# Substitutions in a minibinder against a nuclear transport factor 2 family protein

A glutamine at the end of a helix marks this site on a nuclear transport factor 2 family protein from Alphaproteobacteria. The starting minibinder, 67 residues long, lays its second helix against that target helix and runs its C-terminal tail past the glutamine.

Target sequence: MTTADLAERFLRALETRDVEQIIPLWNDNGVMEFPYVPEGSPSRFEGVDAIRTTLASAFVQRTMMSFFDVTSYQAVDPNFAFVEFKGDMTLQSGAPYNNTYIAKVEARDGKLIHFKEFFNPLVDLAAGNPREAENQ

Starting binder: SREERERRYEREYLERVREAFEKYVEALRASDGSDESREEIEKALERALKIAKVVYVAQLRGVLIPL

Here is the predicted structure of the unmutated complex.
């Protein structure tokens, strides 16, 4: 299984919104990282316990998650890949959250060791700061 | 309004905390009483409370937990 294949398996596991289907894909010392989170919020989650907590927390905010337009690029170094993808998600409020992503993925011993995800921060900020309905 | 949203976030947080303790009590009642079972039940409570806090802080900051 290539690093690209592992990354795609991880995206499909995320769609279940069940941390127990996701954690087995990770090395215990894995790092999930989000360089574009707003200043003052955690951007780096080190170790399987931190990853479990942040994923479970993200799933509280979302009632549906689907990823599509997934394009993977296997690097010459077999431990690295890049993946571009789009998300189709529904938030607890019922509002849509549809972001666009690229991630750098590192595998070790057939499991994830580093997943660095770059999401569109303007889409994220708009979803986290909805405008009041009376203005519309 | 912002004030109305923040009051809602607080109610949701308190509801999640209440639910976490209810599940904890139910798990203790169903337990075989072993030290191993009790430790797992306590870790589950701790995790649930952490998740409730993480979600609430994110809501107050106006951010989504990244994914």

All structures and outcomes are computed rather than measured, each effect coming from a comparison of predicted interfaces. Every substitution is in the binder and is made on the working design, the best one up to that point.

## Design 1: Ser1Thr, Lys50Leu, Leu64Lys

N-terminal Ser1 grazes target Glu132, and Lys50 in the second helix grazes target Thr53. In the tail, Leu64 rests against target Leu91, Tyr97 and Ala127. The variant's predicted binding falls far below that of the start, which remains the working design. No reliable pose emerges. A charge in leucine's largely nonpolar patch is a plausible cause, though it is not tested alone.

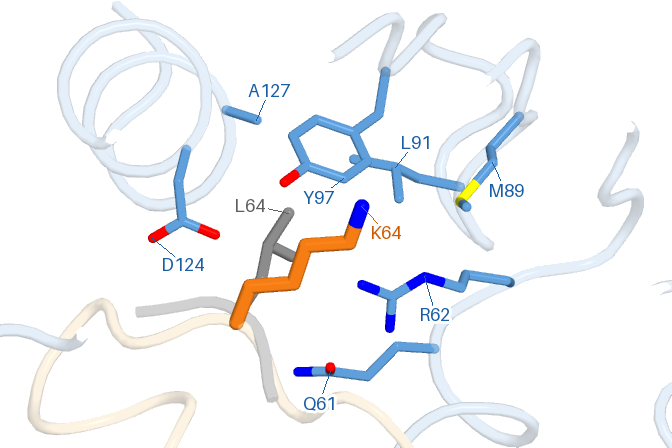
Leu64Lys laid onto the starting pose, with the old side chain gray, the new one orange and target residues, including Leu91, Tyr97 and Ala127, blue. In every panel, a dashed line is a polar contact in that particular model; the text goes by what most predictions agree on, which may be fewer bonds.

## Design 2: Arg47Phe, Ile51Val

In the second helix, Arg47 lies against the similarly charged target Arg52, and Ile51 meets target Ala56 and Ser57. Carrying both substitutions, the binder is predicted to be stronger, and it becomes the working design. Phe47 covers target Arg52, Thr53 and Ala56, while Val51 keeps isoleucine's partners. Trading repulsion for packing probably helps, although valine may contribute too.

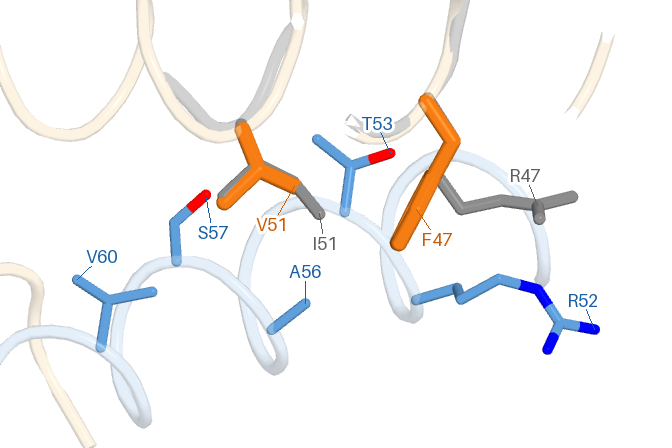
Arg47Phe and Ile51Val with target Arg52, Thr53, Ala56 and Ser57.

## Design 3: Arg2Lys, Phe47Tyr, Gln59Tyr

Arg2 in the first helix has no lasting contact. In the second, Phe47 covers target Arg52, Thr53 and Ala56, and Gln59 brushes target Gln61. Assuming the binder acquires these substitutions, the complex is expected to be less stable. Tyr59 leans on target Gln61, but Tyr47 loses target Ala56, perhaps because the hydroxyl displaces the ring.

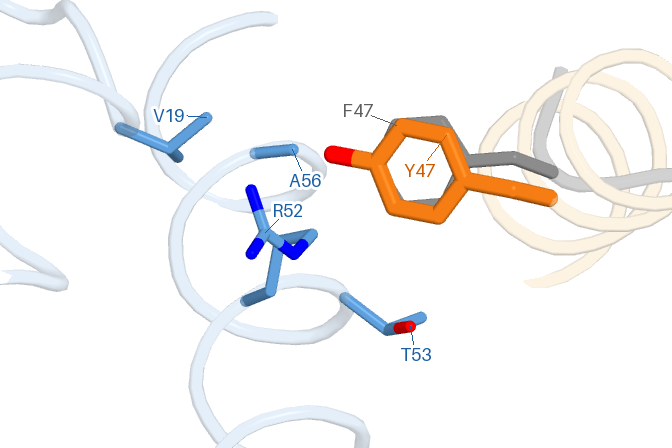
Phe47Tyr with target Arg52, Thr53 and Ala56.

## Design 4: Val63Arg, Leu64His, Pro66Met

The tail is altered at Val63, which touches target Pro38; Leu64, against target Gln61, Arg62, Leu91 and Tyr97; and Pro66, against target Phe34, Val37 and Phe119. The binder's modelled grip is thereby greatly loosened. The pose moves: Arg63 hydrogen-bonds to the backbone of target Gly40, and Met66 takes over target Leu91 and Tyr97 from position 64. The tail appears to slip out of register.

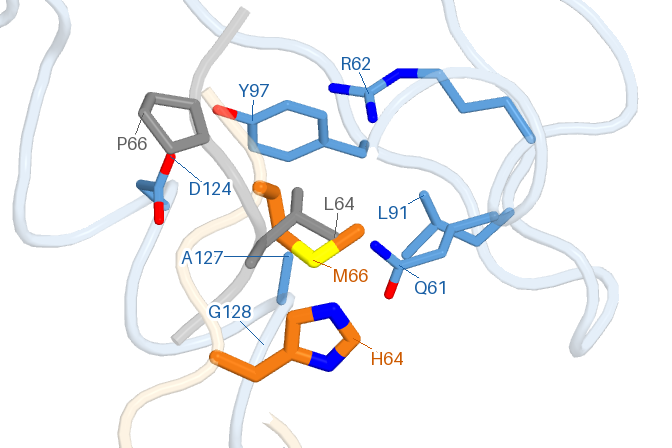
Leu64His and Pro66Met with target Gln61, Leu91, Tyr97 and Asp124.

## Design 5: Arg16Lys, Lys50Gly, Ile65Glu

Arg16 in the first helix skims target Val60, and Lys50 rests on target Thr53. Tail residue Ile65 sits against target Ser57, Ala58 and Gln61, its backbone hydrogen-bonded to target Gln61 and Arg62. The variant is predicted to bind far less strongly and cannot be placed with confidence. Burying a glutamate may be costly, and glycine may weaken the helix.

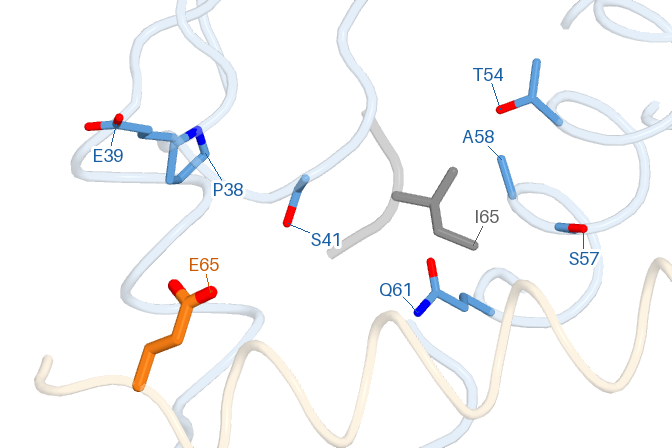
Ile65Glu laid onto the earlier pose beside target Ser57, Ala58 and Gln61.

## Design 6: Ala58Lys, Val63His

The binder's Ala58, in the second helix, just reaches target Gln61, and Val63 touches target Pro38. In predicted binding, the variant greatly underperforms the working design. His63 keeps that contact and hydrogen-bonds to target Ser41, while Lys58 makes only glancing contacts. Binder Leu64 loses target Gln61 and Arg62, and binder Leu67 loses target Phe59, suggesting that the added bulk disturbs the tail.

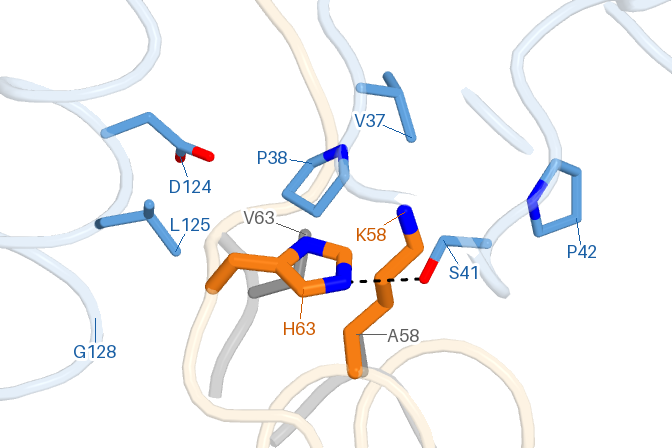
Ala58Lys and Val63His with target Val37, Pro38, Ser41 and Pro42.

## Design 7: Val51His, Leu67Val

Val51 faces target Ala56 and Ser57. C-terminal Leu67 nestles among target Leu14, Leu55, Ala58, Phe59 and Met65. With both substitutions, the binder is expected to be much weaker, and its position is uncertain. Histidine may crowd the target helix, and valine may be too short for the hydrophobic pocket.

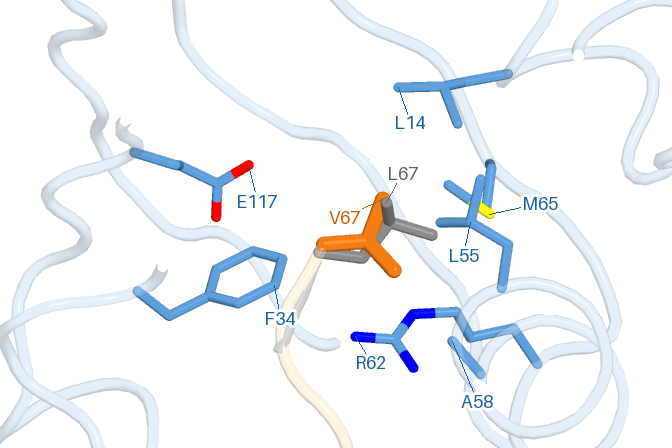
Leu67Val with target Leu14, Leu55, Ala58 and Met65.

## Design 8: Lys50Ser, Val63Ala, Pro66Tyr

Lys50 contacts target Thr53, Val63 meets target Pro38, and Pro66 fits against target Phe34, Val37 and Phe119. Once the binder acquires these substitutions, the modelled complex is far less stable. Tyr66 keeps proline's partners and adds target Phe45 and a hydrogen bond to the backbone of target Pro42. Ser50 and Ala63 hardly reach the target, so lost packing may outweigh those gains, as may the loss of proline's rigidity.

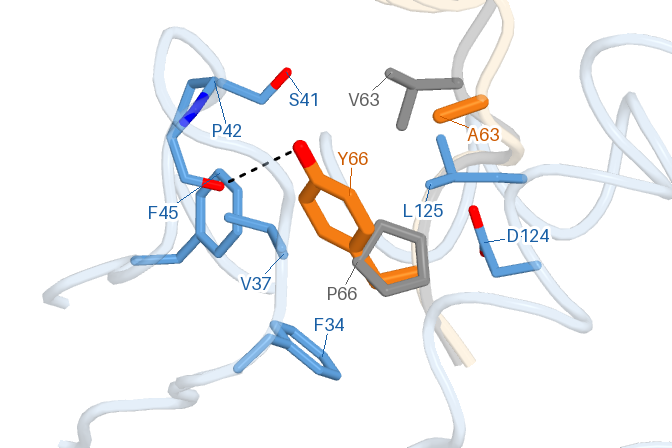
Val63Ala and Pro66Tyr with target Phe34, Val37, Pro42 and Phe45.

## Design 9: Arg5Leu, Leu64Phe

The binder changes at Arg5, which forms a salt bridge from the first helix to target Glu132, and at Leu64, beside target Gln61, Arg62, Leu91 and Tyr97. Its predicted grip is loosened. Leu5 trades the salt bridge for contact with target Pro130 and Ala133, while Phe64 keeps leucine's partners and adds target Asp124 and Ala127. Either the missing charge pair or the larger ring could be responsible.

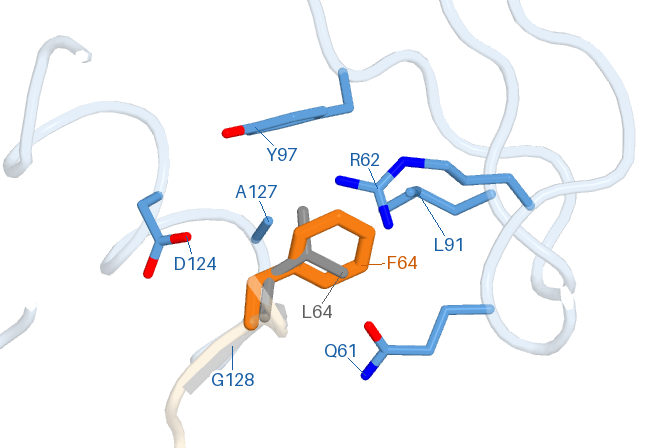
Leu64Phe with target Leu91, Tyr97, Asp124 and Ala127.

## Design 10: Arg8Tyr, Phe47Tyr, Lys50Arg

Arg8 in the first helix has no regular partner. Phe47 spans target Arg52, Thr53 and Ala56, and Lys50 shares that threonine. The variant is computed to bind much less strongly. Arg50 preserves lysine's contact, but Tyr47 retains only target Arg52, again suggesting that tyrosine sits less well here than phenylalanine.

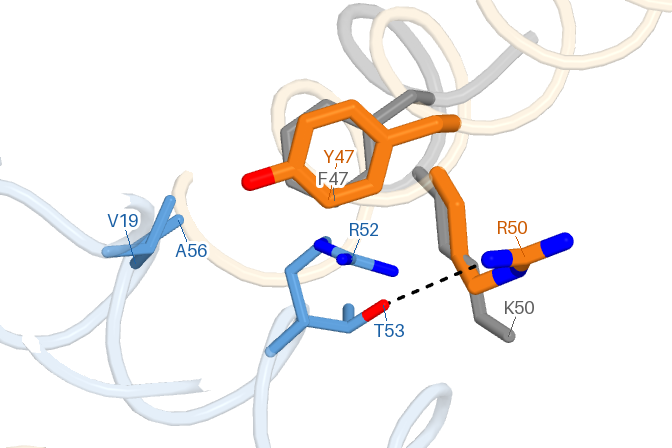
Phe47Tyr and Lys50Arg with target Arg52, Thr53 and Ala56.

## Design 11: Phe47Tyr, Val51Phe, Ala58Val

All three positions face the target helix: Phe47 at its Arg52, Thr53 and Ala56, Val51 at its Ala56 and Ser57, and binder Ala58 lightly at its Gln61. The variant's predicted binding lags far behind the working design's, with no dependable pose. Each substitution adds bulk, which may hold the helices apart.

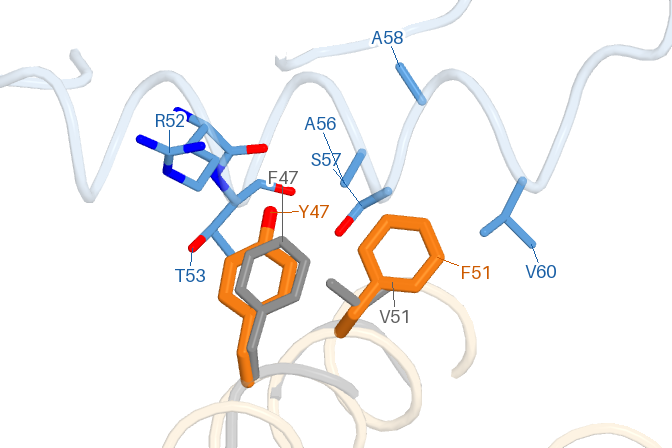
Phe47Tyr and Val51Phe laid onto the earlier pose near target Arg52, Thr53, Ala56 and Ser57.

## Design 12: Glu4Tyr, Arg8Gly, Leu64Val

Glu4 and Arg8 in the first helix make no persistent contact, whereas Leu64 meets target Gln61, Arg62, Leu91 and Tyr97. Carrying these substitutions, the binder is predicted to be far weaker, and its placement is unresolved. Valine may lack the reach for this patch, or glycine may destabilize the first helix.

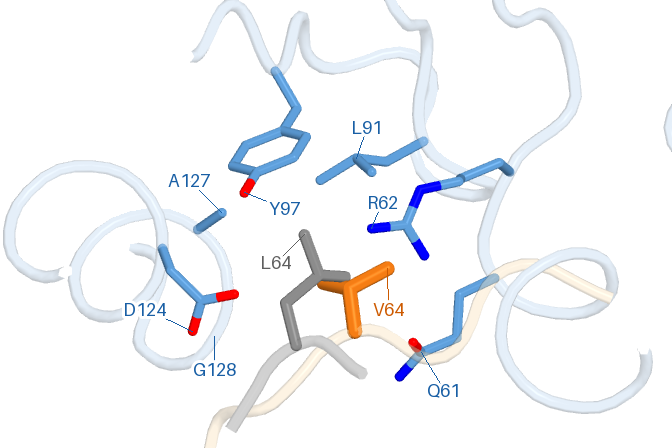
Leu64Val laid onto the earlier pose near target Gln61, Arg62, Leu91 and Tyr97.

## Design 13: Phe47Arg, Val63Ile, Ile65Thr

Phe47 covers target Arg52, Thr53 and Ala56, Val63 touches target Pro38, and Ile65 meets target Ser57, Ala58 and Gln61. If the binder takes these substitutions, the complex is expected to be much less stable. Ile63 keeps valine's contact, and Thr65 exchanges packing against target Gln61 for a side-chain hydrogen bond. Arg47 brings positive charge back beside target Arg52, a likely penalty to which the polar threonine may add.

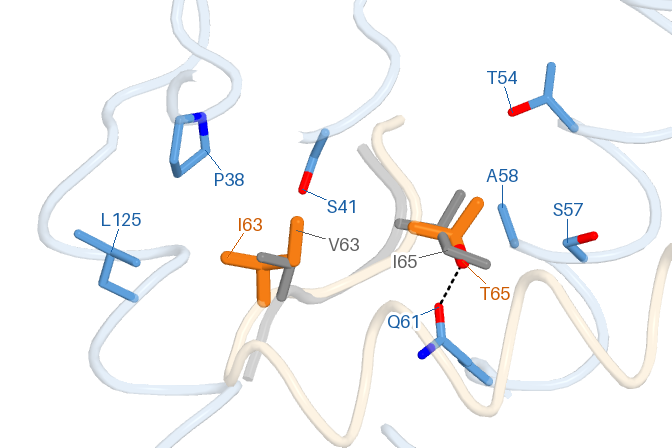
Val63Ile and Ile65Thr with target Pro38, Ser57, Ala58 and Gln61.

## Design 14: Arg5Gln, Leu64Arg

The binder is altered at Arg5, paired with target Glu132, and at Leu64, lodged against target Gln61, Arg62, Leu91 and Tyr97. Its computed grip slackens sharply. Gln5 loses the charge pair. Arg64 forms a salt bridge with target Asp124 but keeps only Tyr97 of leucine's partners, and the new bridge apparently cannot repay the combined losses.

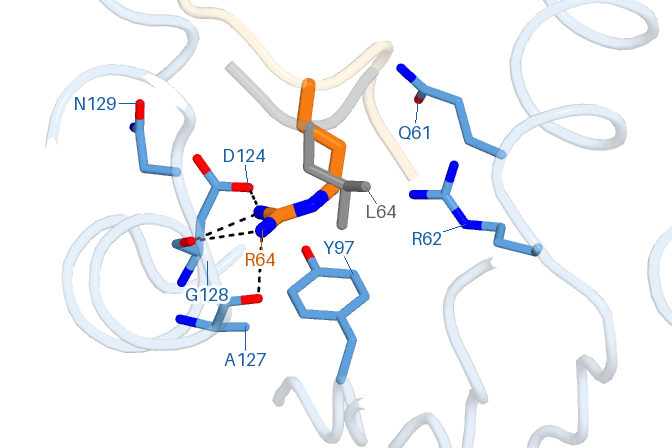
Leu64Arg with target Gln61, Arg62, Tyr97 and Asp124.

## Design 15: Gln59Leu, Arg61Ser, Pro66Met

Gln59 brushes target Gln61, and binder Arg61, ending the second helix, hydrogen-bonds to the backbone of target Gly40. Pro66 meets target Phe34, Val37 and Phe119. The variant is predicted to bind far less strongly, without a trustworthy pose. Removing both the hydrogen bond and the rigid proline may leave the tail poorly positioned.

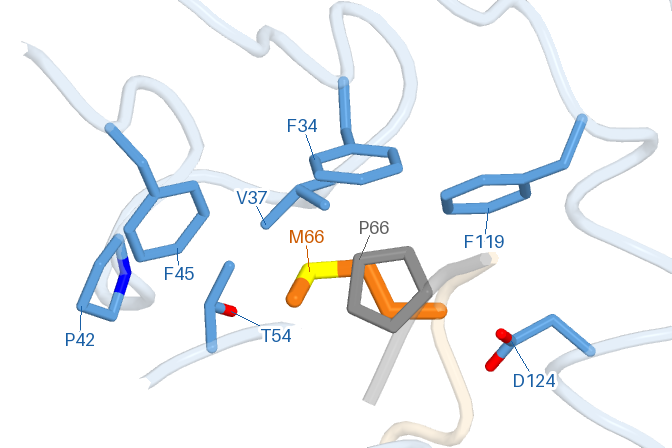
Pro66Met with target Phe34, Val37 and Phe119.

## Design 16: Glu4Gln, Val54Ile, Ile65Val

Glu4 has no consistent partner, Val54 in the second helix touches target Ser57, and Ile65 meets target Ser57, Ala58 and Gln61. The variant outperforms the working design in predicted binding and replaces it. Ile54 and Val65 keep their predecessors' contacts, Gln4 stays unengaged, and the backbone of binder Ser1 gains a hydrogen bond to target Glu132. These contacts do not clearly explain the gain.

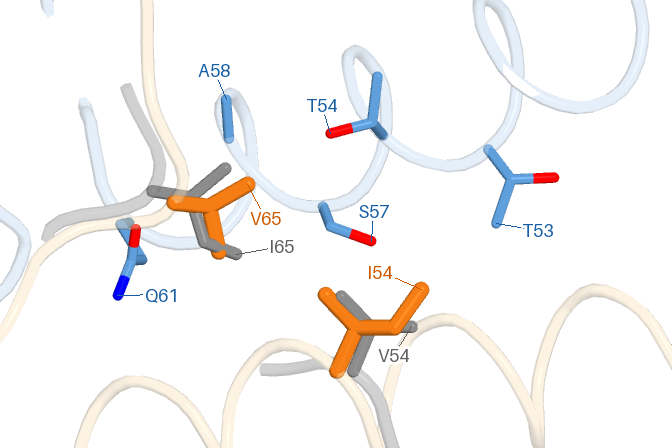
Val54Ile and Ile65Val with target Ser57, Ala58 and Gln61.

## Design 17: Arg61Leu, Leu64Ile, Val65Ile

Binder Arg61 hydrogen-bonds to target Gly40. Leu64 now contacts target Leu91, Tyr97 and Ala127, with a backbone hydrogen bond to target Asp124, and Val65 meets target Ser57, Ala58 and Gln61. With these substitutions, the binder is expected to be much weaker, and no convincing pose appears. A leucine side chain cannot replace arginine's hydrogen bond, which is one possible cause.

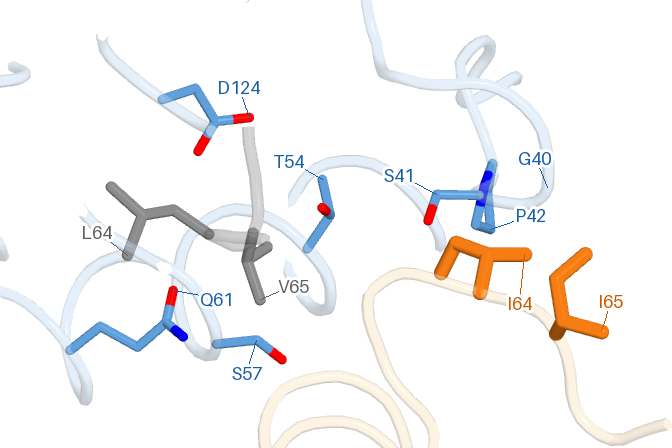
Leu64Ile and Val65Ile laid onto the earlier pose near target Gly40, Ser57, Gln61 and Asp124.

## Design 18: Glu22Arg, Leu64Ile, Val65Ile

Glu22 in the first helix has no sustained contact. Leu64 again starts against target Leu91, Tyr97 and Ala127, and Val65 against target Ser57, Ala58 and Gln61. Assuming the binder acquires these substitutions, the complex is predicted to be more stable, and all three are kept.

Arg22 stays unengaged and Ile65 keeps valine's partners. Ile64 extends its packing to target Asp124 and Gly128, and the backbone of binder Val63 gains a hydrogen bond to target Gln61, although binder Leu67 loses target Leu14 and Tyr101. A closer tail fit may explain the gain. Design 17 shares both isoleucines, which points to Arg61Leu as its liability, though a benefit from Arg22 cannot be excluded.

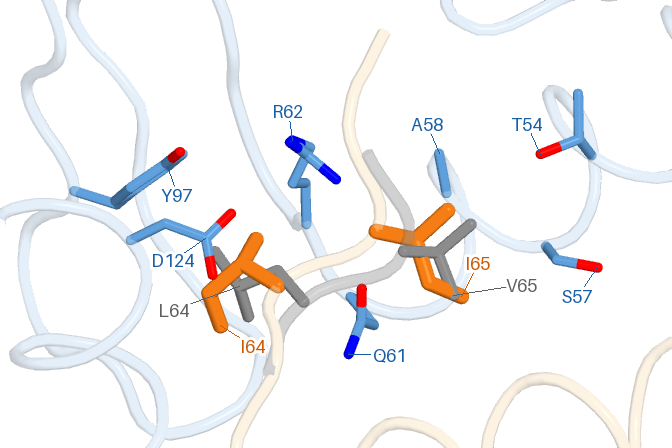
Leu64Ile and Val65Ile with target Ser57, Gln61, Tyr97 and Asp124.

## The resulting binder

Design 18 is the best overall, with a confidently modelled interface and far better predicted binding than the start. It carries Glu4Gln, Glu22Arg, Arg47Phe, Ile51Val, Val54Ile and Leu64Ile, while position 65 is back to isoleucine.

Final sequence: SREQRERRYEREYLERVREAFRKYVEALRASDGSDESREEIEKALEFALKVAKIVYVAQLRGVIIPL

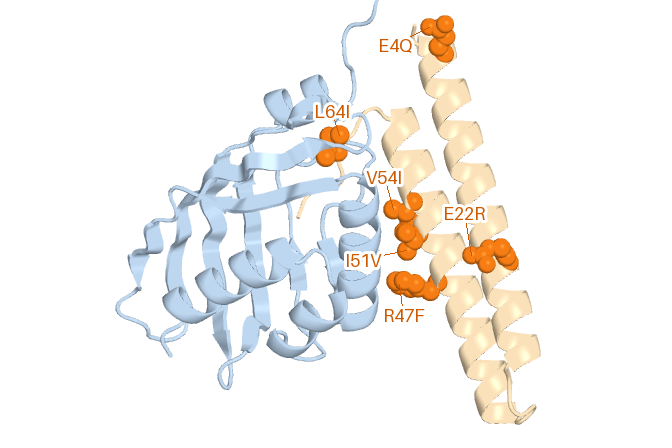
The final complex, with the target pale blue, the binder pale orange and side chains that differ from the start as orange spheres.

## What this target wants from a binder

Because substitutions always come in groups, preferences at single positions are inferences. The predictions favor a nonpolar tail whose backbone hydrogen-bonds to target Gln61, Arg62 and Asp124. Binder Val63 suits target Pro38, and isoleucine or leucine at 64 suits target Leu91 and Tyr97. Position 65 takes isoleucine or valine against the target helix, Pro66 fits beside target Phe34 and Phe119, and Leu67 reaches target Phe59 and Met65.

Along the binder's second helix, they favor phenylalanine at 47 beside target Arg52, and compact aliphatic residues, Val51 and Ile54, over target Ser57. They also favor keeping Lys50 on target Thr53, Arg61 at target Gly40 and, in the first helix, Arg5 paired with target Glu132.

The designs they disfavor put charged or polar side chains at binder positions 63 to 65, replace Pro66, shorten 64 or 67 to valine, add bulk at 51 or 58, or place arginine or tyrosine at 47.